A methionine lay between an isoleucine and a threonine on the central strand of the site, in a DUF3047 domain-containing protein from Gammaproteobacteria. This target was paired with a 94-residue minibinder. All structures and changes in binding were computed, not measured.

Target sequence: MDLQKTPYLNWSWRIDKKLAISNEKTKRGDDFSARIYLIVKGSWAFWQTRAINYVWANNSRVNTAWANPFTGGNVIMVAARSANDQTKHRYTEKRNVLKDFKNYLGEDIRFIDGLAIMTDTYNSEGEALSYYADIYFSEQ

Starting binder sequence: MEKISVDVTFPLVVKRDRKREIEIRIKGRLVDADGSERLPEDVNVRAFVKLLEDGEVFEVTIIIDRGDLEVVFEGRVPNNRDSVSVEIEELERD

A model of the two together, with the target as the first chain:
Amino acid sequence: MDLQKTPYLNWSWRIDKKLAISNEKTKRGDDFSARIYLIVKGSWAFWQTRAINYVWANNSRVNTAWANPFTGGNVIMVAARSANDQTKHRYTEKRNVLKDFKNYLGEDIRFIDGLAIMTDTYNSEGEALSYYADIYFSEQ
Amino acid sequence: MEKISVDVTFPLVVKRDRKREIEIRIKGRLVDADGSERLPEDVNVRAFVKLLEDGEVFEVTIIIDRGDLEVVFEGRVPNNRDSVSVEIEELERD
């Protein structure tokens, strides 16, 4: 994905259950009902991999950002949706990824190498349900 | 002896001019030695799905974490499948 041509990532998502987490910025609390990874590989060394995680936050307000507690500053968590938003309701998100990498990682990233989604159960008795739809990059 | 069963569902409808919807449904169960089922306690299941590959498959990683043991399943799933089920048997004795 060439961010100079299509800098906007669009997606829709829905979570059906909130996680009972009060410490989401720590290693023990790093679990989310929905998140999207945007991954930029360096020169094939995995320790040079940088990422933004857009998460459905358990505690944080939208646009709160923090360093991933396992990897440090190479991976930045960004709350794209908050705990105050409705479960079982589909929300549509749009983010300027080029600007987000500049703002949160201080880097002029041009190419995205990977996109992934992730859903965690945490303290939910082994059950979780999340939906992801309409994932695409756009000019505007 | 306990085993953990995890179902991960990808109910994808792939149409020529439509975007895919991906459902991640996790439904973990513990099966006791007598065959009875119960909901797992203190088990975190994570389903990670890589999406940027064009082609016929998704790359899927399922991580089951019980604190004292972590089990990782990695696989490729055809992108026309409605669901994938993973059953993992954990043997802690011996």

The binder's fifth strand (residues 44–51) paired with the target strand carrying that methionine, M118, while its third strand ran along target G126–Y132. Each mutant was made from, and compared with, the parent sequence, the best design up to that point. Mutations always refer to the binder.

## Mutant 1

Next to the parent sequence, L39W+K50F+L51F was predicted to bind far worse. In the parent, binder L39 touched target E125, K50 sat near the like charge of target K41, and L51 lay against target L115. The mutant had no reliable placement, and no single aromatic could be blamed.

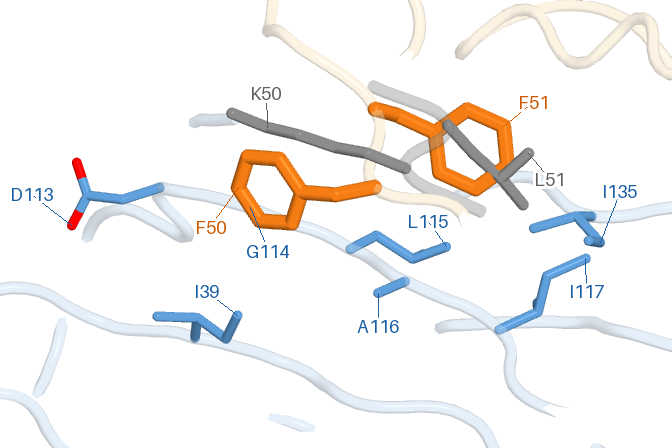
K50F+L51F near target I39, L115 and A116, with old side chains gray, new ones orange and target residues blue. The close-ups each come from a single predicted structure, whose polar contacts are dashed; the discussion ignores those that don't recur across predictions.

## Mutant 2

The modelled interface of I24A was worse than the parent's. Binder I24 had rested against target I117, T119 and Y132. With alanine the complex became uncertain, suggesting that this patch needed more hydrophobic bulk than a methyl group.

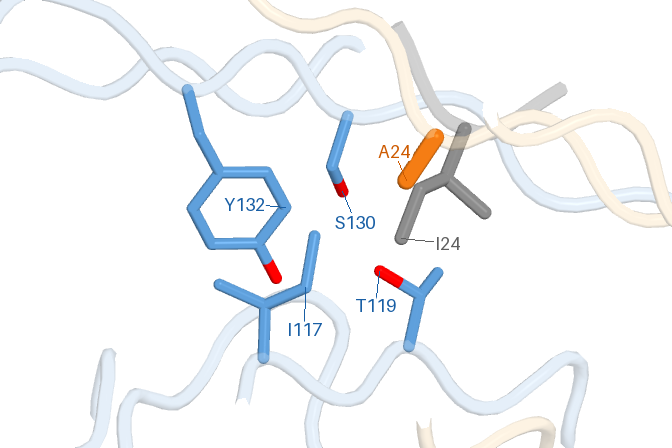
I24A beside target I117, T119 and Y132.

## Mutant 3

K50M was a predicted improvement and became the parent sequence. Methionine removed the positive charge near target K41 and settled against target I39 and A116, probably trading repulsion for nonpolar contact. Binder N44 also gained a hydrogen bond to target T121.

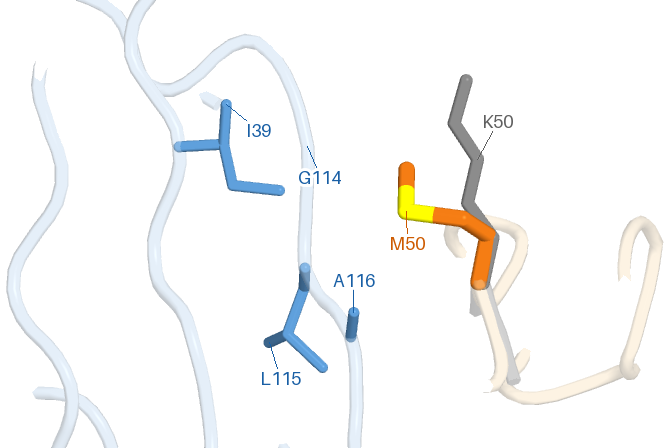
K50M beside target I39 and A116.

## Mutant 4

I24L+P40L+L51F was predicted to make a far better binder, and all three mutations were carried forward. Binder L24 kept the isoleucine's contacts and added target M118. Whereas P40 had touched target E125, L40 lay against target G126 and formed a backbone hydrogen bond with it, plausibly using the amide hydrogen that proline lacks. F51, like the leucine, contacted target L115 and I117.

Elsewhere, binder E21 and R46 gained salt bridges to target R90 and D120, respectively, while binder I22 and V49 lost their packing against target I117. The gain could not be assigned to any one mutation.

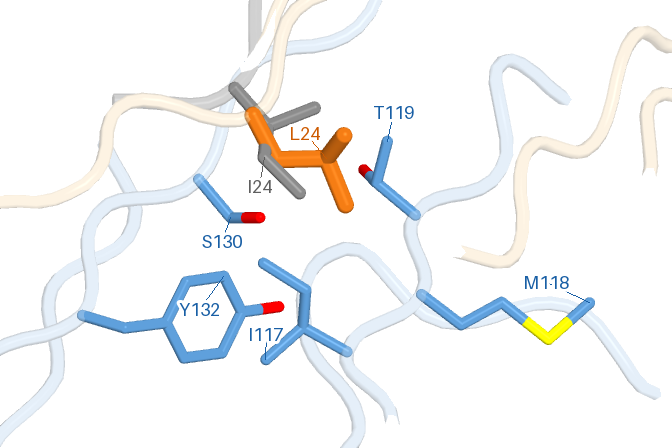
I24L among target I117, M118, T119 and Y132.

## Mutant 5

F48R gave a far looser predicted complex than the parent sequence. Binder F48 had covered target Y37, A116 and M118. The arginine mutant could not be placed with confidence, perhaps because a long, charged side chain was poorly tolerated on this largely nonpolar surface.

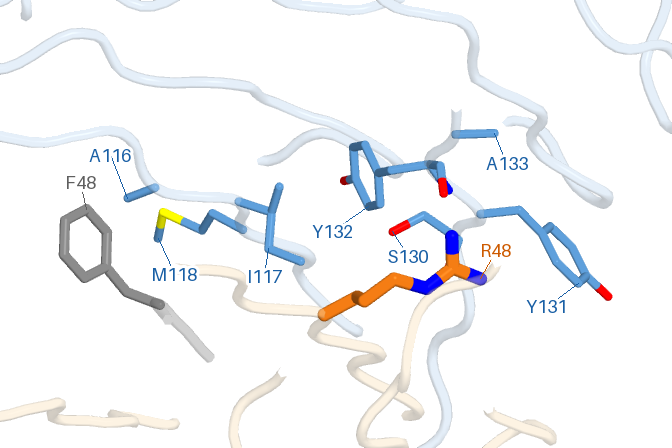
F48R laid onto the parent's pose, near target A116, I117 and M118.

## Mutant 6

Compared with the parent sequence, G28F bound far worse in the model. Binder G28 had formed a backbone hydrogen bond with target G126. Phenylalanine touched target T121 and G126, but that bond disappeared, as did the contacts of binder I26 with target A128 and binder L40 with target G126. The ring probably crowded its neighbours off the target.

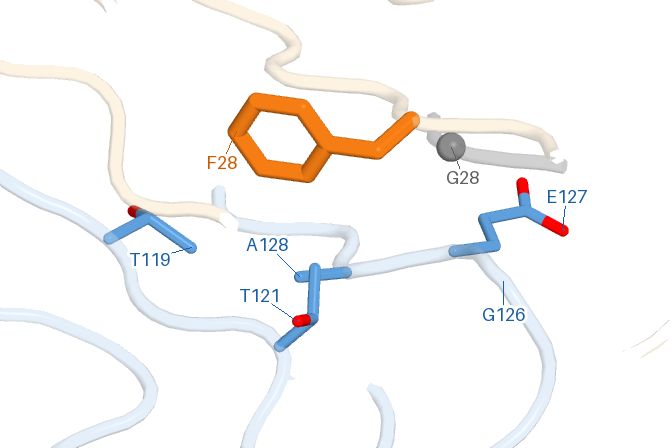
G28F near target T121, G126 and A128, with the old binder laid onto the new pose.

## Mutant 7

The interface of G28F+N44R+F48R was expected to be far worse than the parent's, and no dependable pose emerged. Binder N44 had hydrogen-bonded to target D31, T121 and the Y122 backbone. Because the other two mutations had each been damaging alone, this mutant revealed little about N44R.

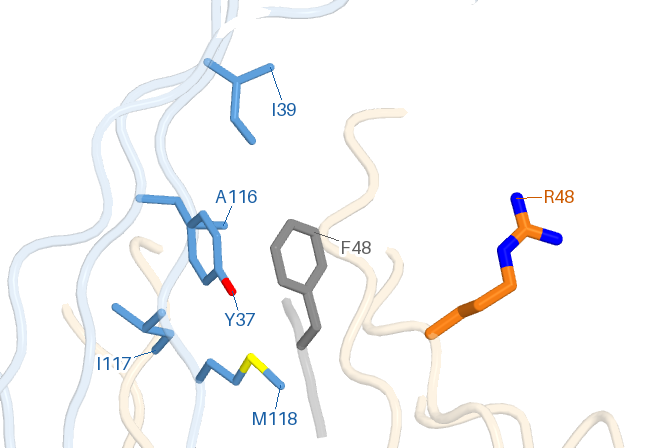
F48R laid onto the parent's pose, near target Y37, A116 and M118.

## Mutant 8

F48S improved predicted binding and was adopted into the parent sequence. Serine gave up the ring's contact with target A116 but still touched Y37 and M118, and it hydrogen-bonded to Y37. Binder M50 now also reached target Y37 and G114. A small hydroxyl side chain apparently suited the tyrosine and left the methionine room. The gain came despite losing the binder's L40 backbone bond to target G126 and its R46 salt bridge to target D120.

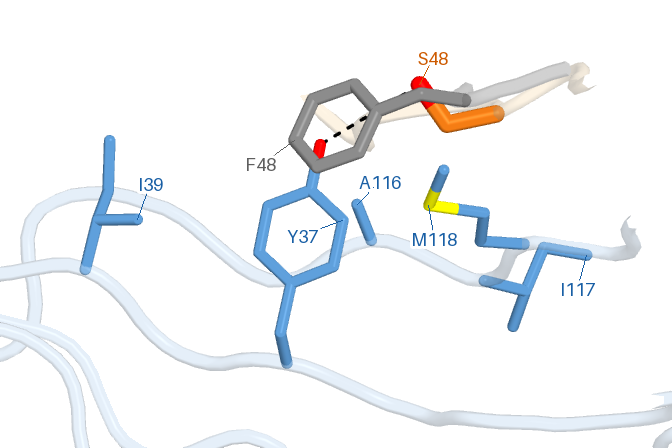
F48S beside target Y37, A116 and M118.

## Mutant 9

I22R+R46Q+V49M was predicted to leave a poorer binder than the parent sequence. Binder R22 and M49 kept their predecessors' backbone bonds and their contact with target I117. Q46 replaced the salt bridge to target D31 with hydrogen bonds to D31 and D120, and binder S48 no longer packed against target Y37. Losing the charge pair may have mattered, but R46Q was never tested alone.

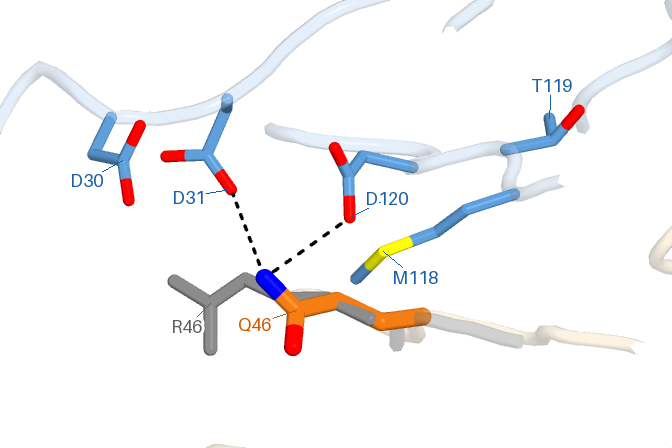
R46Q near target D31, M118 and D120.

## Mutant 10

V13I gave a complex predicted to be about as tight as the parent's, and it was not retained. Neither side chain, on the binder's second strand, made steady contact with the target.

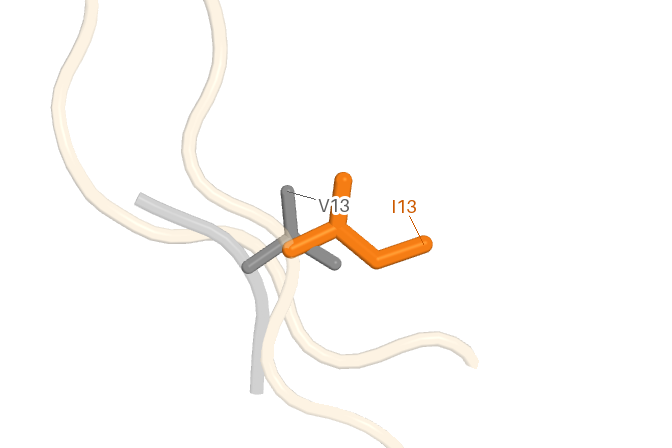
V13I, with no target residue close enough to be drawn.

## Mutant 11

Set against the parent sequence, which now carried S48, G28F was predicted to bind far worse. This time the backbone bond to target G126 survived, and the ring again touched target T121 and G126. Yet binder I26 again lost target A128, and binder L40 lost target G126. These shared losses pointed to crowding, more than to the backbone bond, as the likely cause.

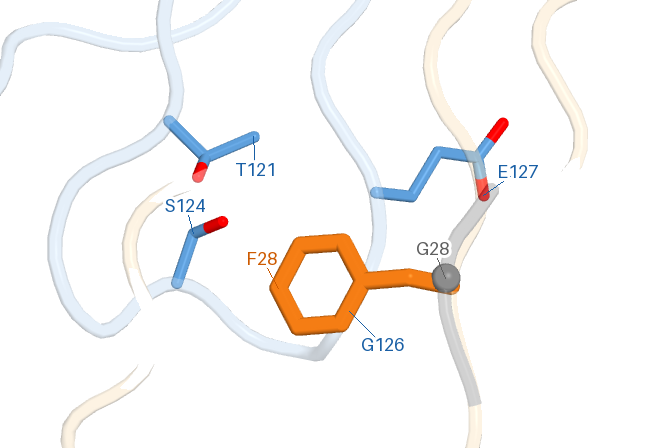
G28F near target T121, G126 and E127.

## Mutant 12

For N44R, the computed interface was far worse than the parent's. Arginine formed a salt bridge with target D31 but gave up the asparagine's bonds to target T121 and Y122, and the binder shifted. Binder R46 lost target D31 and M118, and binder S48 lost its bond to target Y37. The new arginine seemed to compete with R46 for the aspartate while dismantling a close-fitting polar network.

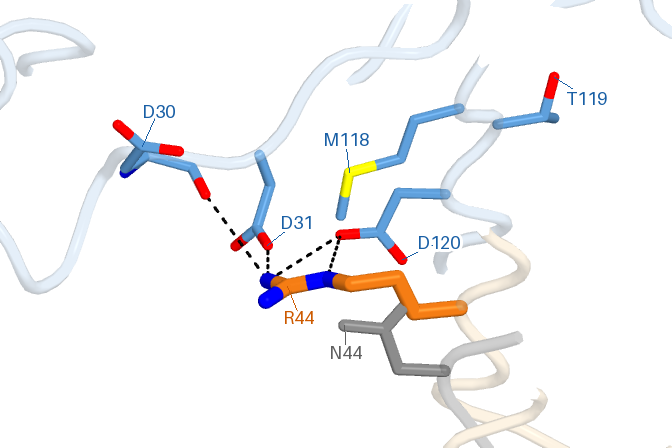
N44R near target D30, D31 and D120, with the old binder laid onto the new pose.

## Mutant 13

L24E+G28F+S48Q was a large predicted step back from the parent sequence, with no trustworthy pose. It put a charge where binder L24 had met target I117 and Y132, and lengthened the side chain that had bonded to target Y37. Either might have hurt, but G28F alone had already caused large losses.

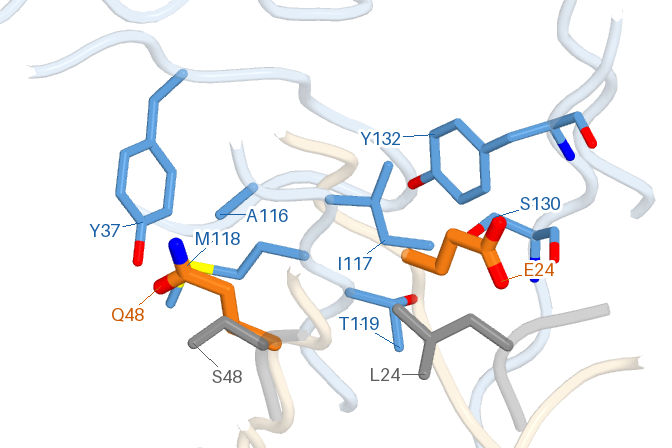
L24E+S48Q laid onto the parent's pose, near target Y37, I117, M118 and Y132.

## Mutant 14

L24T+K27D+V45Q was expected to yield a far poorer binder, and its placement was uncertain. In the parent, binder K27 only grazed target G126, and V45 bonded to target T121 through its backbone. A smaller, more polar residue 24 probably covered target I117 and Y132 less well, echoing I24A, although the three effects could not be separated.

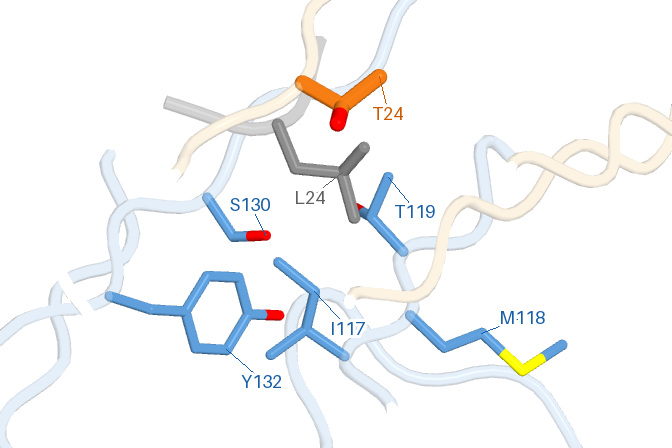
L24T laid onto the parent's pose, near target I117, T119 and Y132.

## Mutant 15

V57T was modelled as binding about as tightly as the parent sequence and was not kept. Neither residue, on the binder's sixth strand, held any steady target contact. Elsewhere, binder E53 gained a hydrogen bond to the backbone of target M1, and binder R76 approached the like charge of target K41.

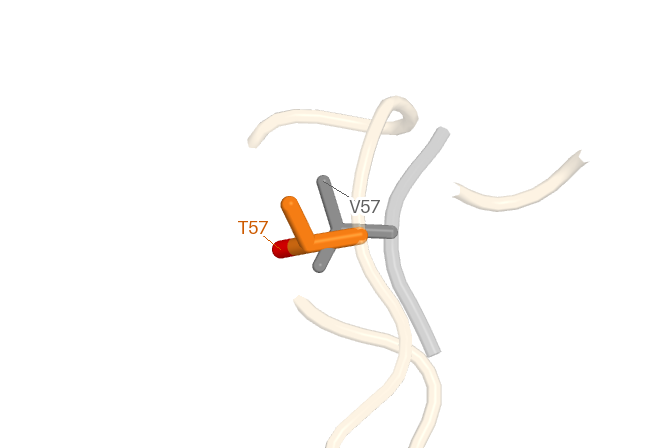
V57T, with no target residue near enough to be shown.

## Mutant 16

Relative to the parent sequence, R66F was predicted to bind worse. This binder loop position had no steady target contact before or after. Binder N44 lost its hydrogen bonds to target D31 and T121, but the contacts did not explain how the mutation brought that about.

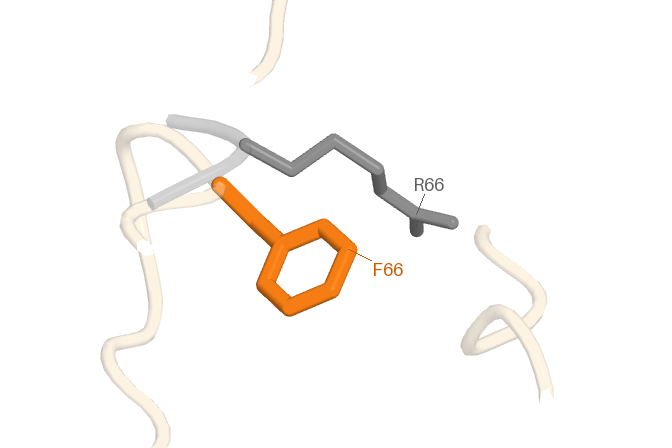
R66F, with no target residue within drawing range.

## The resulting design and its site

The best design was mutant 8, which carried I24L+P40L+F48S+K50M+L51F. Its interface was modelled confidently, and it was predicted to bind far better than the starting binder.

Final binder sequence: MEKISVDVTFPLVVKRDRKREIELRIKGRLVDADGSERLLEDVNVRASVMFLEDGEVFEVTIIIDRGDLEVVFEGRVPNNRDSVSVEIEELERD

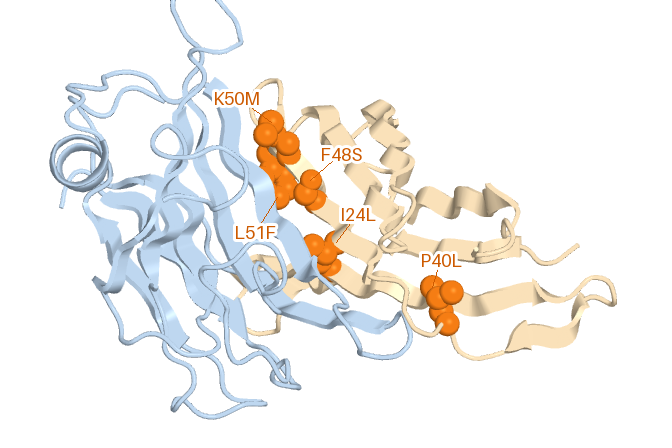
The final complex, with the target pale blue, the binder pale orange and the side chains that differ from the start as orange spheres.

The predictions favored a binder that paired its backbone with two target strands, through residues 45, 47, 49 and 51 along target L115–T121 and residues 22, 24, 26 and 28 along target G126–Y132. Position 24 called for a sizeable aliphatic side chain against target I117, T119 and Y132, and position 50 for an uncharged, hydrophobic one such as methionine against target I39 and A116. Small, polar serine was preferred at 48, beside target Y37 and M118. Asparagine at 44 and arginine at 46 suited the polar end around target D31, D120 and T121. Leucine at 40 and phenylalanine at 51 were supported only in combination with L24.

The predictions argued against shrinking residue 24 to alanine, replacing glycine 28 with a bulky ring, keeping lysine at 50 near target K41, and placing arginine at 44 or 48, even where it offered a new salt bridge.